Scientist: The target is a conserved protein from Tepidicaulis: MDVPLHPLTIQLHDYWREKAAGRAMPDRTDIDPIEIPRLLPNILLVNSLTAEGDFRVRLFGSELAYLTGEERTGTGRTEIGRNRPPELAQKSQERWKVVITRLVAAQAPLFLRTRMDYHADNHRVLHIAALPLSAGTPGRMEQAIGLMATEA

The starting nanobody, numbered sequentially, is: EVQLVESGGGLVQPGGSLRLSCAASGRTFSDYEMAWFRQAPGQEREFVAGISGSGRYTLYADSVRGRFTNSRDNSKNTLYLQMNSLRAEDTAVYYCAAADLGFTNLTILPSEVDYWGQGTLVTVSS

This is the structural model for those sequences.
Amino acid sequence: MDVPLHPLTIQLHDYWREKAAGRAMPDRTDIDPIEIPRLLPNILLVNSLTAEGDFRVRLFGSELAYLTGEERTGTGRTEIGRNRPPELAQKSQERWKVVITRLVAAQAPLFLRTRMDYHADNHRVLHIAALPLSAGTPGRMEQAIGLMATEA
Amino acid sequence: EVQLVESGGGLVQPGGSLRLSCAASGRTFSDYEMAWFRQAPGQEREFVAGISGSGRYTLYADSVRGRFTNSRDNSKNTLYLQMNSLRAEDTAVYYCAAADLGFTNLTILPSEVDYWGQGTLVTVSS
Repeated sequence: MDVPLHPLTIQLHDYWREKAAGRAMPDRTDIDPIEIPRLLPNILLVNSLTAEGDFRVRLFGSELAYLTGEERTGTGRTEIGRNRPPELAQKSQERWKVVITRLVAAQAPLFLRTRMDYHADNHRVLHIAALPLSAGTPGRMEQAIGLMATEA
Repeated sequence: EVQLVESGGGLVQPGGSLRLSCAASGRTFSDYEMAWFRQAPGQEREFVAGISGSGRYTLYADSVRGRFTNSRDNSKNTLYLQMNSLRAEDTAVYYCAAADLGFTNLTILPSEVDYWGQGTLVTVSS
């Protein structure tokens, strides 16, 4: 069964599995950006994860900044979309709350589809991978690496 | 705002078939991940079938796989559930659901649904 459906989410998932090397998840220190330069524009890295779906963005790729229209590095979930009408910002924040809540509960890879920012004419689908990372304690998720890409 | 209206429910004997329809109005139908949920008396709503906005990707609960077929006609803004080989345990109120978000390897939860239909009752009785 093909779980990731986008070429870029497949590539990140394959890299992640290779680094996990049979463990439930790799450690953050197993991830080296110079090994995945073609994915970096579409990568985000988050930490400070909570069971309530909160997080903080530590790395936000240039393609993601282009797609979303905002640079999110250093922002938390409730700060996402501050350059947008409040209704659209709240919708995006709630979608991320769902994703992170599900990721924290599962402690395993998630692959999803969602619409890009809510526009009257926006029909583009966004593929997302959300992959857990430990940070010093094996098997305990502390961070996550993700990838977002528009459907071809 | 999206409005969803289910139809096609009724009484059917075990082994029989029914086709449910869900008519959508309001916003663009193809923008949404669509799903069917069901709720038997005393039970929580449970996922039955999901389909992506394009119709390209589908997901079924194990209990209905091979018996139910979820499909959509985006030109008519309509979602369908063809239910074959019905069993007594399929008795439930069936709900059409729309969500901004869909997973490839997980069913969506009722709390993750953005719009619900009113429901249509299916009774499978010998």

Colleague: Every structure and binding effect here is computed, not measured.

Scientist: Would the T104V mutant outcompete the starting nanobody?

Colleague: No, it is predicted to lose badly, with no reliable pose. In the parent, T104 in CDR3 rests on target L5 and hydrogen-bonds to the backbone of target F111 through both backbone and side chain. Valine is similar in shape but lacks the hydroxyl, so that polar group probably matters.

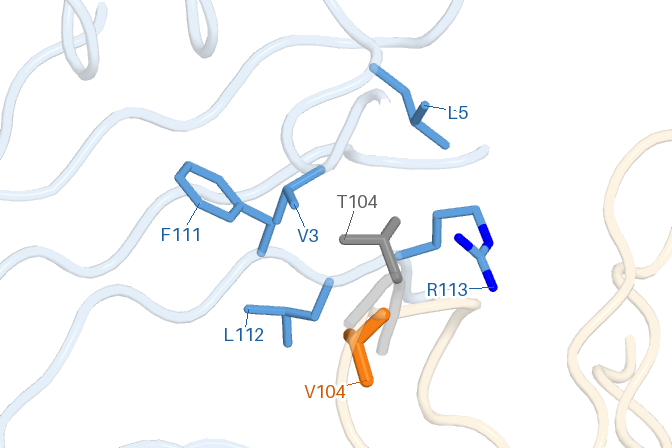
T104V overlaid on the parent's pose near target L5 and F111, with old side chains gray, new ones orange and target residues blue. The close-ups each come from a single predicted structure, whose polar contacts are dashed; the text follows the consensus of the predictions, so the two can differ.

Scientist: Would R27L/D31R help or hurt?

Colleague: Hurt severely, the prediction says, leaving the placement uncertain. Both lie in CDR1. R27 has no stable contact, but D31 forms a salt bridge with target R115. Reversing that charge could create repulsion, though the mutations aren't separated.

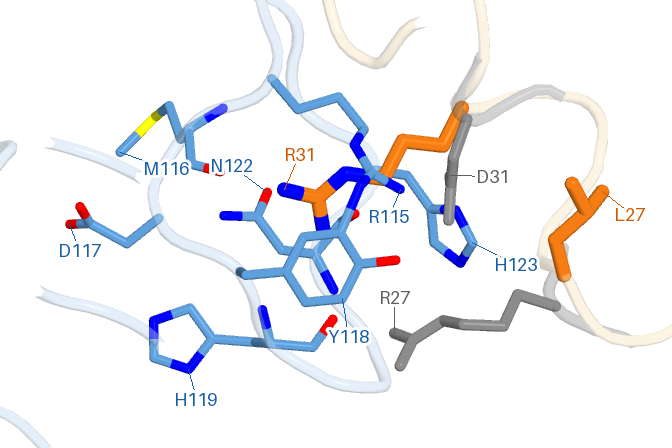
R27L/D31R overlaid on the parent's pose near target R115 and H123.

Scientist: Evaluate the effect of G102D.

Colleague: Predicted affinity decreases, and the pose is unresolved. G102 in CDR3 pairs backbone to backbone with target R113, on a strand. A side chain may disturb that pairing, even one whose charge complements arginine.

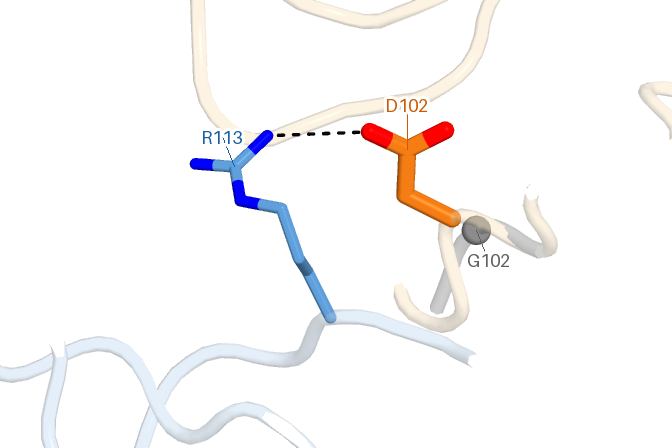
G102D beside target R113.

Scientist: Compared with the parent, does R56N/L101E improve binding?

Colleague: No, modelled binding declines steeply, without a dependable pose. R56 in CDR2 has no steady partner, whereas L101 in CDR3 lies against target R95 and L112. Burying a carboxylate beside the target's leucine could be costly.

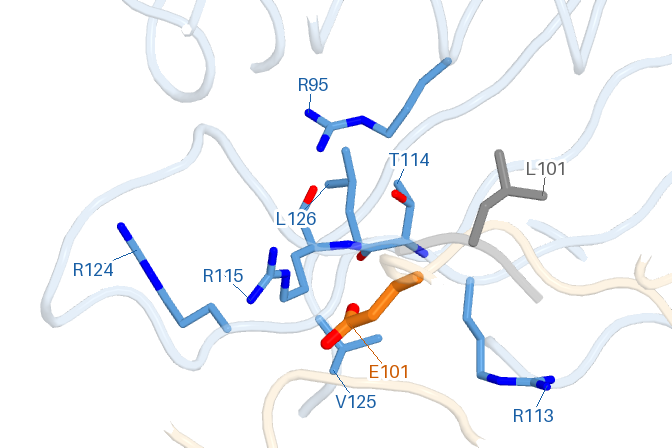
L101E overlaid on the parent's pose near target R95 and T114.

Scientist: Briefly: L101G/F103V and binding?

Colleague: Predicted to impair it greatly, with no settled placement. L101 and F103 both cover target L112, and F103 also meets target R102. Shrinking both presumably strips away much of the hydrophobic contact.

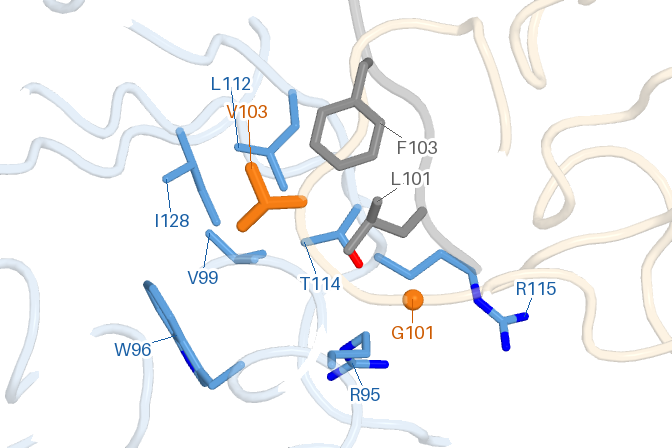
L101G/F103V overlaid on the parent's pose near target R95, V99 and L112.

Scientist: Does R27H/I108E give the target a stronger partner?

Colleague: No, a much weaker one is expected, and its pose is unclear. R27 has no stable contact and I108 in CDR3 only grazes target R102, so the contacts don't explain this.

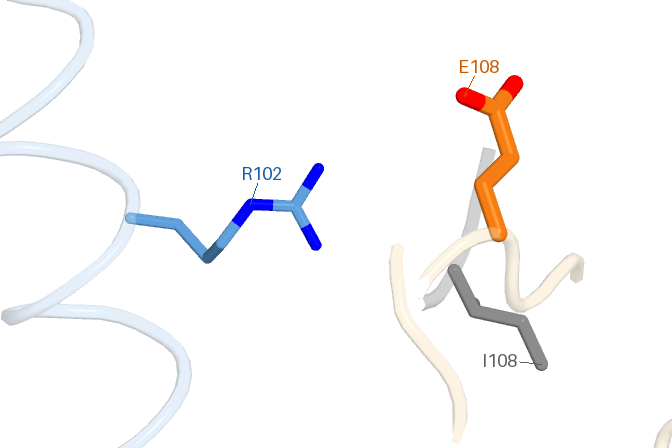
I108E overlaid on the parent's pose near target R102.

Scientist: Would Y32D/F103N/L106E outcompete the parent?

Colleague: No, it is predicted to fall far behind, with no trustworthy pose. Y32 in CDR1 leans on target R115, F103 on target R102 and L112, and L106 in CDR3 on target L110. All three become polar or charged, which probably suits that packing poorly, but none can be singled out.

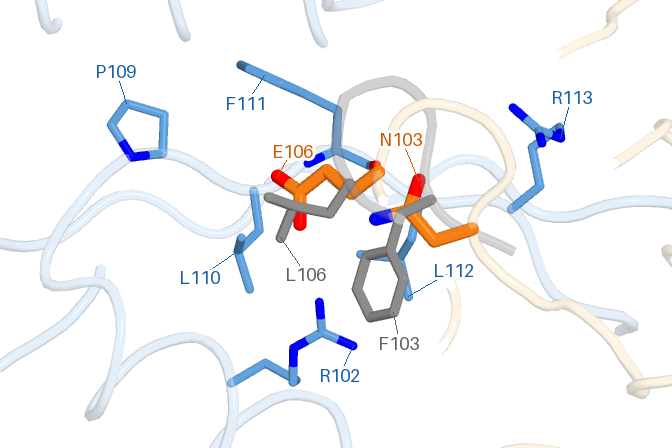
F103N and L106E overlaid on the parent's pose near target R102, L110 and L112.

Scientist: Would Y57F/F103Y help or hurt?

Colleague: Hurt greatly, by prediction, and the placement is in doubt. Y57 in CDR2, which touches target L5, loses a hydroxyl, while F103 gains one. A hydroxyl could be hard to accommodate near target L112, though this pair alone can't show that.

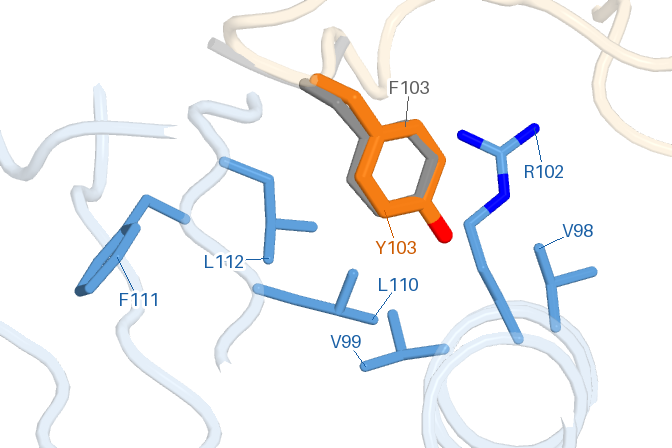
F103Y among target V98, R102, L110 and L112.

Scientist: Evaluate T28Y/S52D/E112W.

Colleague: Computed affinity drops sharply, with no convincing pose. T28 in CDR1 touches target H123, and S52 in CDR2 brushes target R113. E112 in CDR3 sits against target V98 and salt-bridges to target R102. Tryptophan can't make that bridge, which is one possible cause.

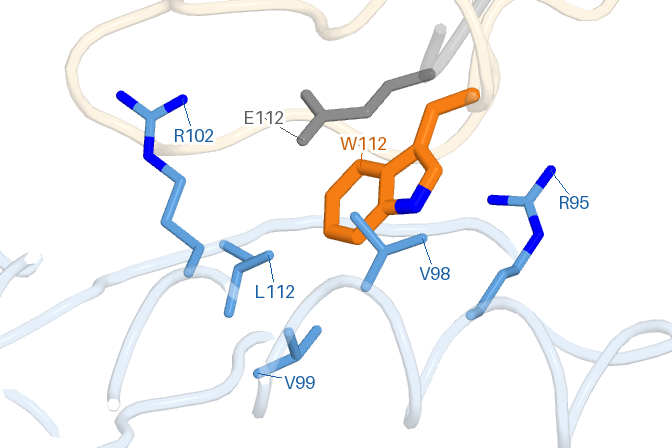
E112W near target V98 and R102.

Scientist: Does L101H improve on the parent's binding?

Colleague: No, predicted binding declines drastically, and no clear pose emerges. This mutation stands alone, so position 101 itself is sensitive. A flat, polar ring seems a poor substitute for leucine against target L112 and R95.

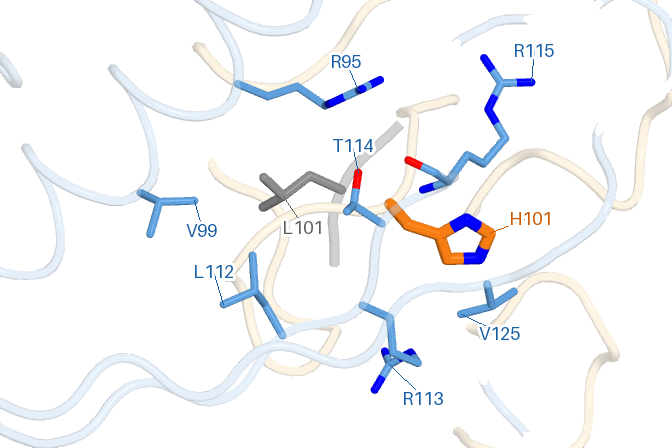
L101H overlaid on the parent's pose near target R95 and L112.

Scientist: Briefly: D100E/T104N/L109R?

Colleague: Predicted to improve binding, so this becomes the parent. All three are in CDR3. E100 keeps aspartate's salt bridges to target K91 and R115 and adds one to R95, perhaps through longer reach. N104 keeps the backbone pairing with target F111 and the contact with L5. Its side chain now packs against F111 and hydrogen-bonds to the backbone of target V3.

Scientist: What else changes?

Colleague: R109 brings positive charge near target R102, where leucine used to pack, and E100 approaches the like-charged target D117. Binder L106 loses its contact with target L110, while binder T107 gains a hydrogen bond to R102. The credit belongs to the trio as a whole.

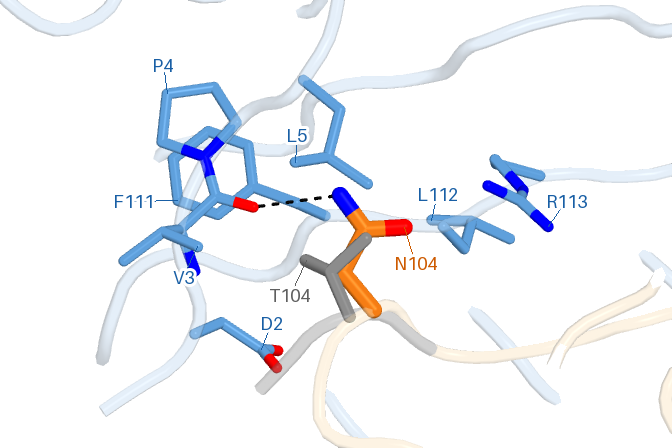
T104N beside target V3, L5 and F111.

Scientist: Does Y32H/S54I/L101N make a stronger partner?

Colleague: No, a weaker one in the prediction. H32 loses tyrosine's marginal contact with target R115, and position 54 in CDR2 has no steady contact either way. N101 touches target R95 and L112 and hydrogen-bonds to T114, but gives up V98, and binder E100 loses its bridge to R95. The new hydrogen bond may not repay those losses.

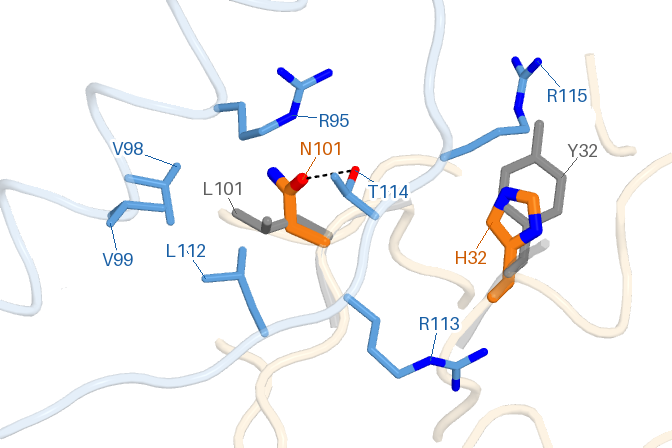
Y32H and L101N near target R95, L112, T114 and R115.

Scientist: Would Y57F/L101I outcompete the parent?

Colleague: Yes, it is predicted to, and both mutations carry forward. I101 stays hydrophobic, keeping target V98 and L112 and adding R95. F57 rests on target M1, whereas tyrosine only skimmed L5. Either could drive the gain. Y57F is evidently tolerable here, which points toward F103Y in the earlier loss, although that parent was different.

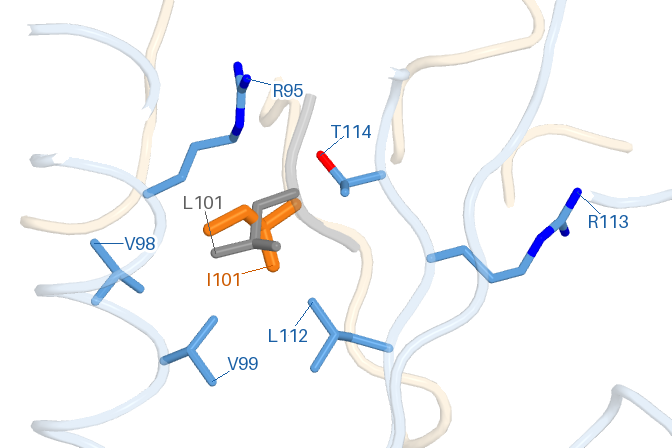
L101I among target R95, V98 and L112.

Scientist: Would E100F/F103L help or hurt?

Colleague: A large loss is predicted, with the pose undetermined. E100F removes the charge that pairs with target K91, R95 and R115. F103L shrinks a side chain spanning target V98, R102, L110 and L112. Either might be enough.

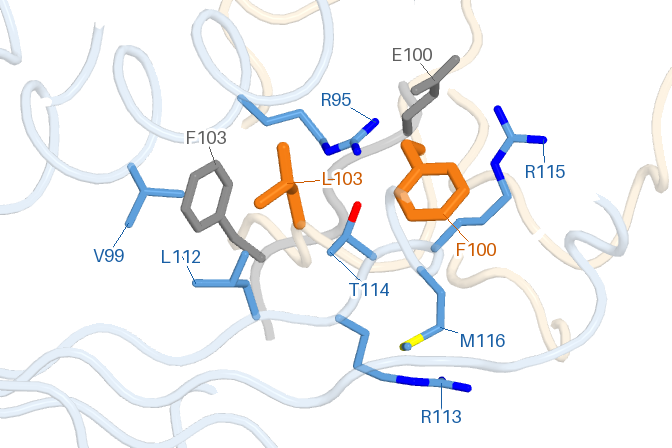
E100F/F103L overlaid on the parent's pose near target R95, L112 and R115.

Scientist: Evaluate E33G.

Colleague: Predicted affinity increases, making this the new parent. E33 in CDR1 forms a salt bridge with target R113 in the starting design, but by now has no stable contact, and neither does glycine. Binder D31 gains a contact with target V125. The loop may settle differently, but the contacts give no direct explanation.

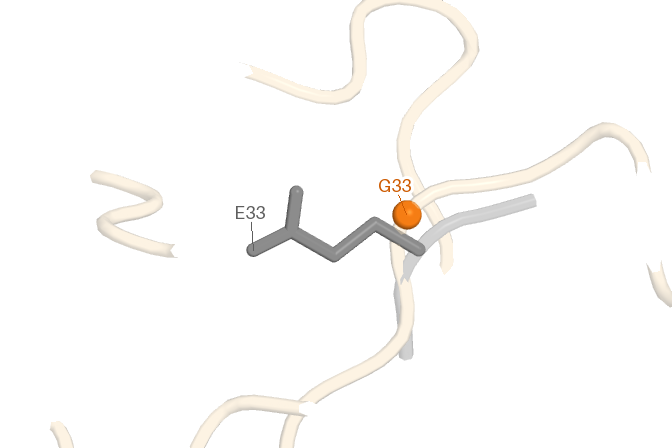
E33G, with no target residue close enough to draw.

Scientist: Does G102F/N105T/S111A improve binding over that parent?

Colleague: No, modelled binding declines. Among these CDR3 positions, F102 keeps the backbone bond to target R113, T105 keeps asparagine's contacts with target M1 and D2, and 111 has no steady contact before or after. Binder E100 gains a backbone bond to target R115, but binder D31 stops packing against R115, and I101 comes off target L112. The added ring may displace its neighbour.

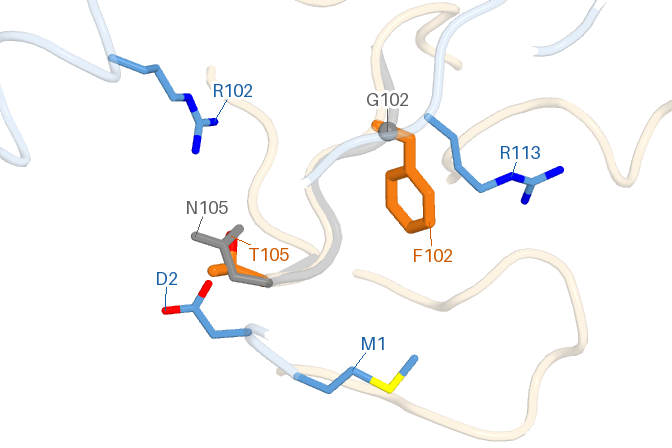
G102F and N105T near target M1, D2 and R113.

Scientist: Briefly: G102F/N105T alone?

Colleague: Also predicted to impair binding, so the loss doesn't require S111A. F102 still pairs with target R113, and T105 touches target D2 but lacks the backbone bond to M1. Binder E100 again gains its backbone bond, and I101 again leaves target L112. Together with G102D, this suggests glycine suits 102, though N105T may contribute. The parent stays.

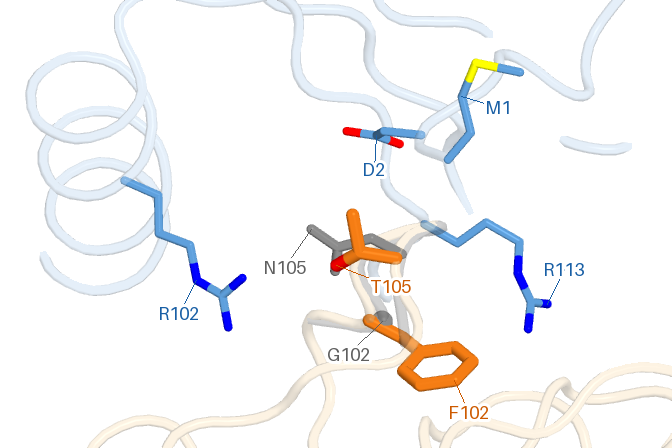
The G102F/N105T pair near target M1, D2, R102 and R113.

Scientist: Which design is best overall?

Colleague: The one carrying E33G/Y57F/D100E/L101I/T104N/L109R. It is predicted to bind far better than the start, with moderate confidence in the modelled interface.

Its sequence is: EVQLVESGGGLVQPGGSLRLSCAASGRTFSDYGMAWFRQAPGQEREFVAGISGSGRFTLYADSVRGRFTNSRDNSKNTLYLQMNSLRAEDTAVYYCAAAEIGFNNLTIRPSEVDYWGQGTLVTVSS

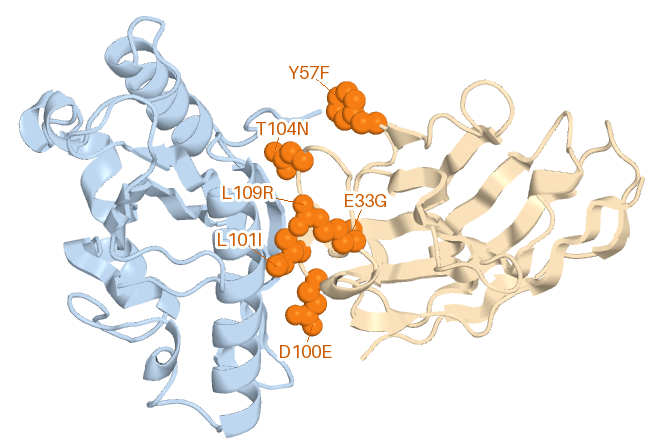
The final complex, target pale blue and binder pale orange, with side chains that differ from the start as orange spheres.

Scientist: What does this target want from a binder?

Colleague: The predictions favor a CDR3 that pairs with the target's strand, through glycine at 102 opposite target R113 and a small polar residue at 104 opposite target F111. Asparagine there also reaches the target's N-terminus. Alongside, they favor isoleucine or leucine at 101 and phenylalanine at 103, covering the hydrophobic patch around target V98, L110 and L112.

The target's surrounding positive charges appear to suit acidic partners: binder E100 for K91 and R95, E112 for R102, and D31 near R115. Binder Y32 and F57 add aromatic contacts with target R115 and M1, while the acid at 33 is better replaced by glycine once it has no partner.

The predictions argue against polar residues at 101, valine at 104 and side chains at 102. Replacing F103 or the acids at 31, 100 and 112 also looks risky, though those changes only appear alongside other mutations.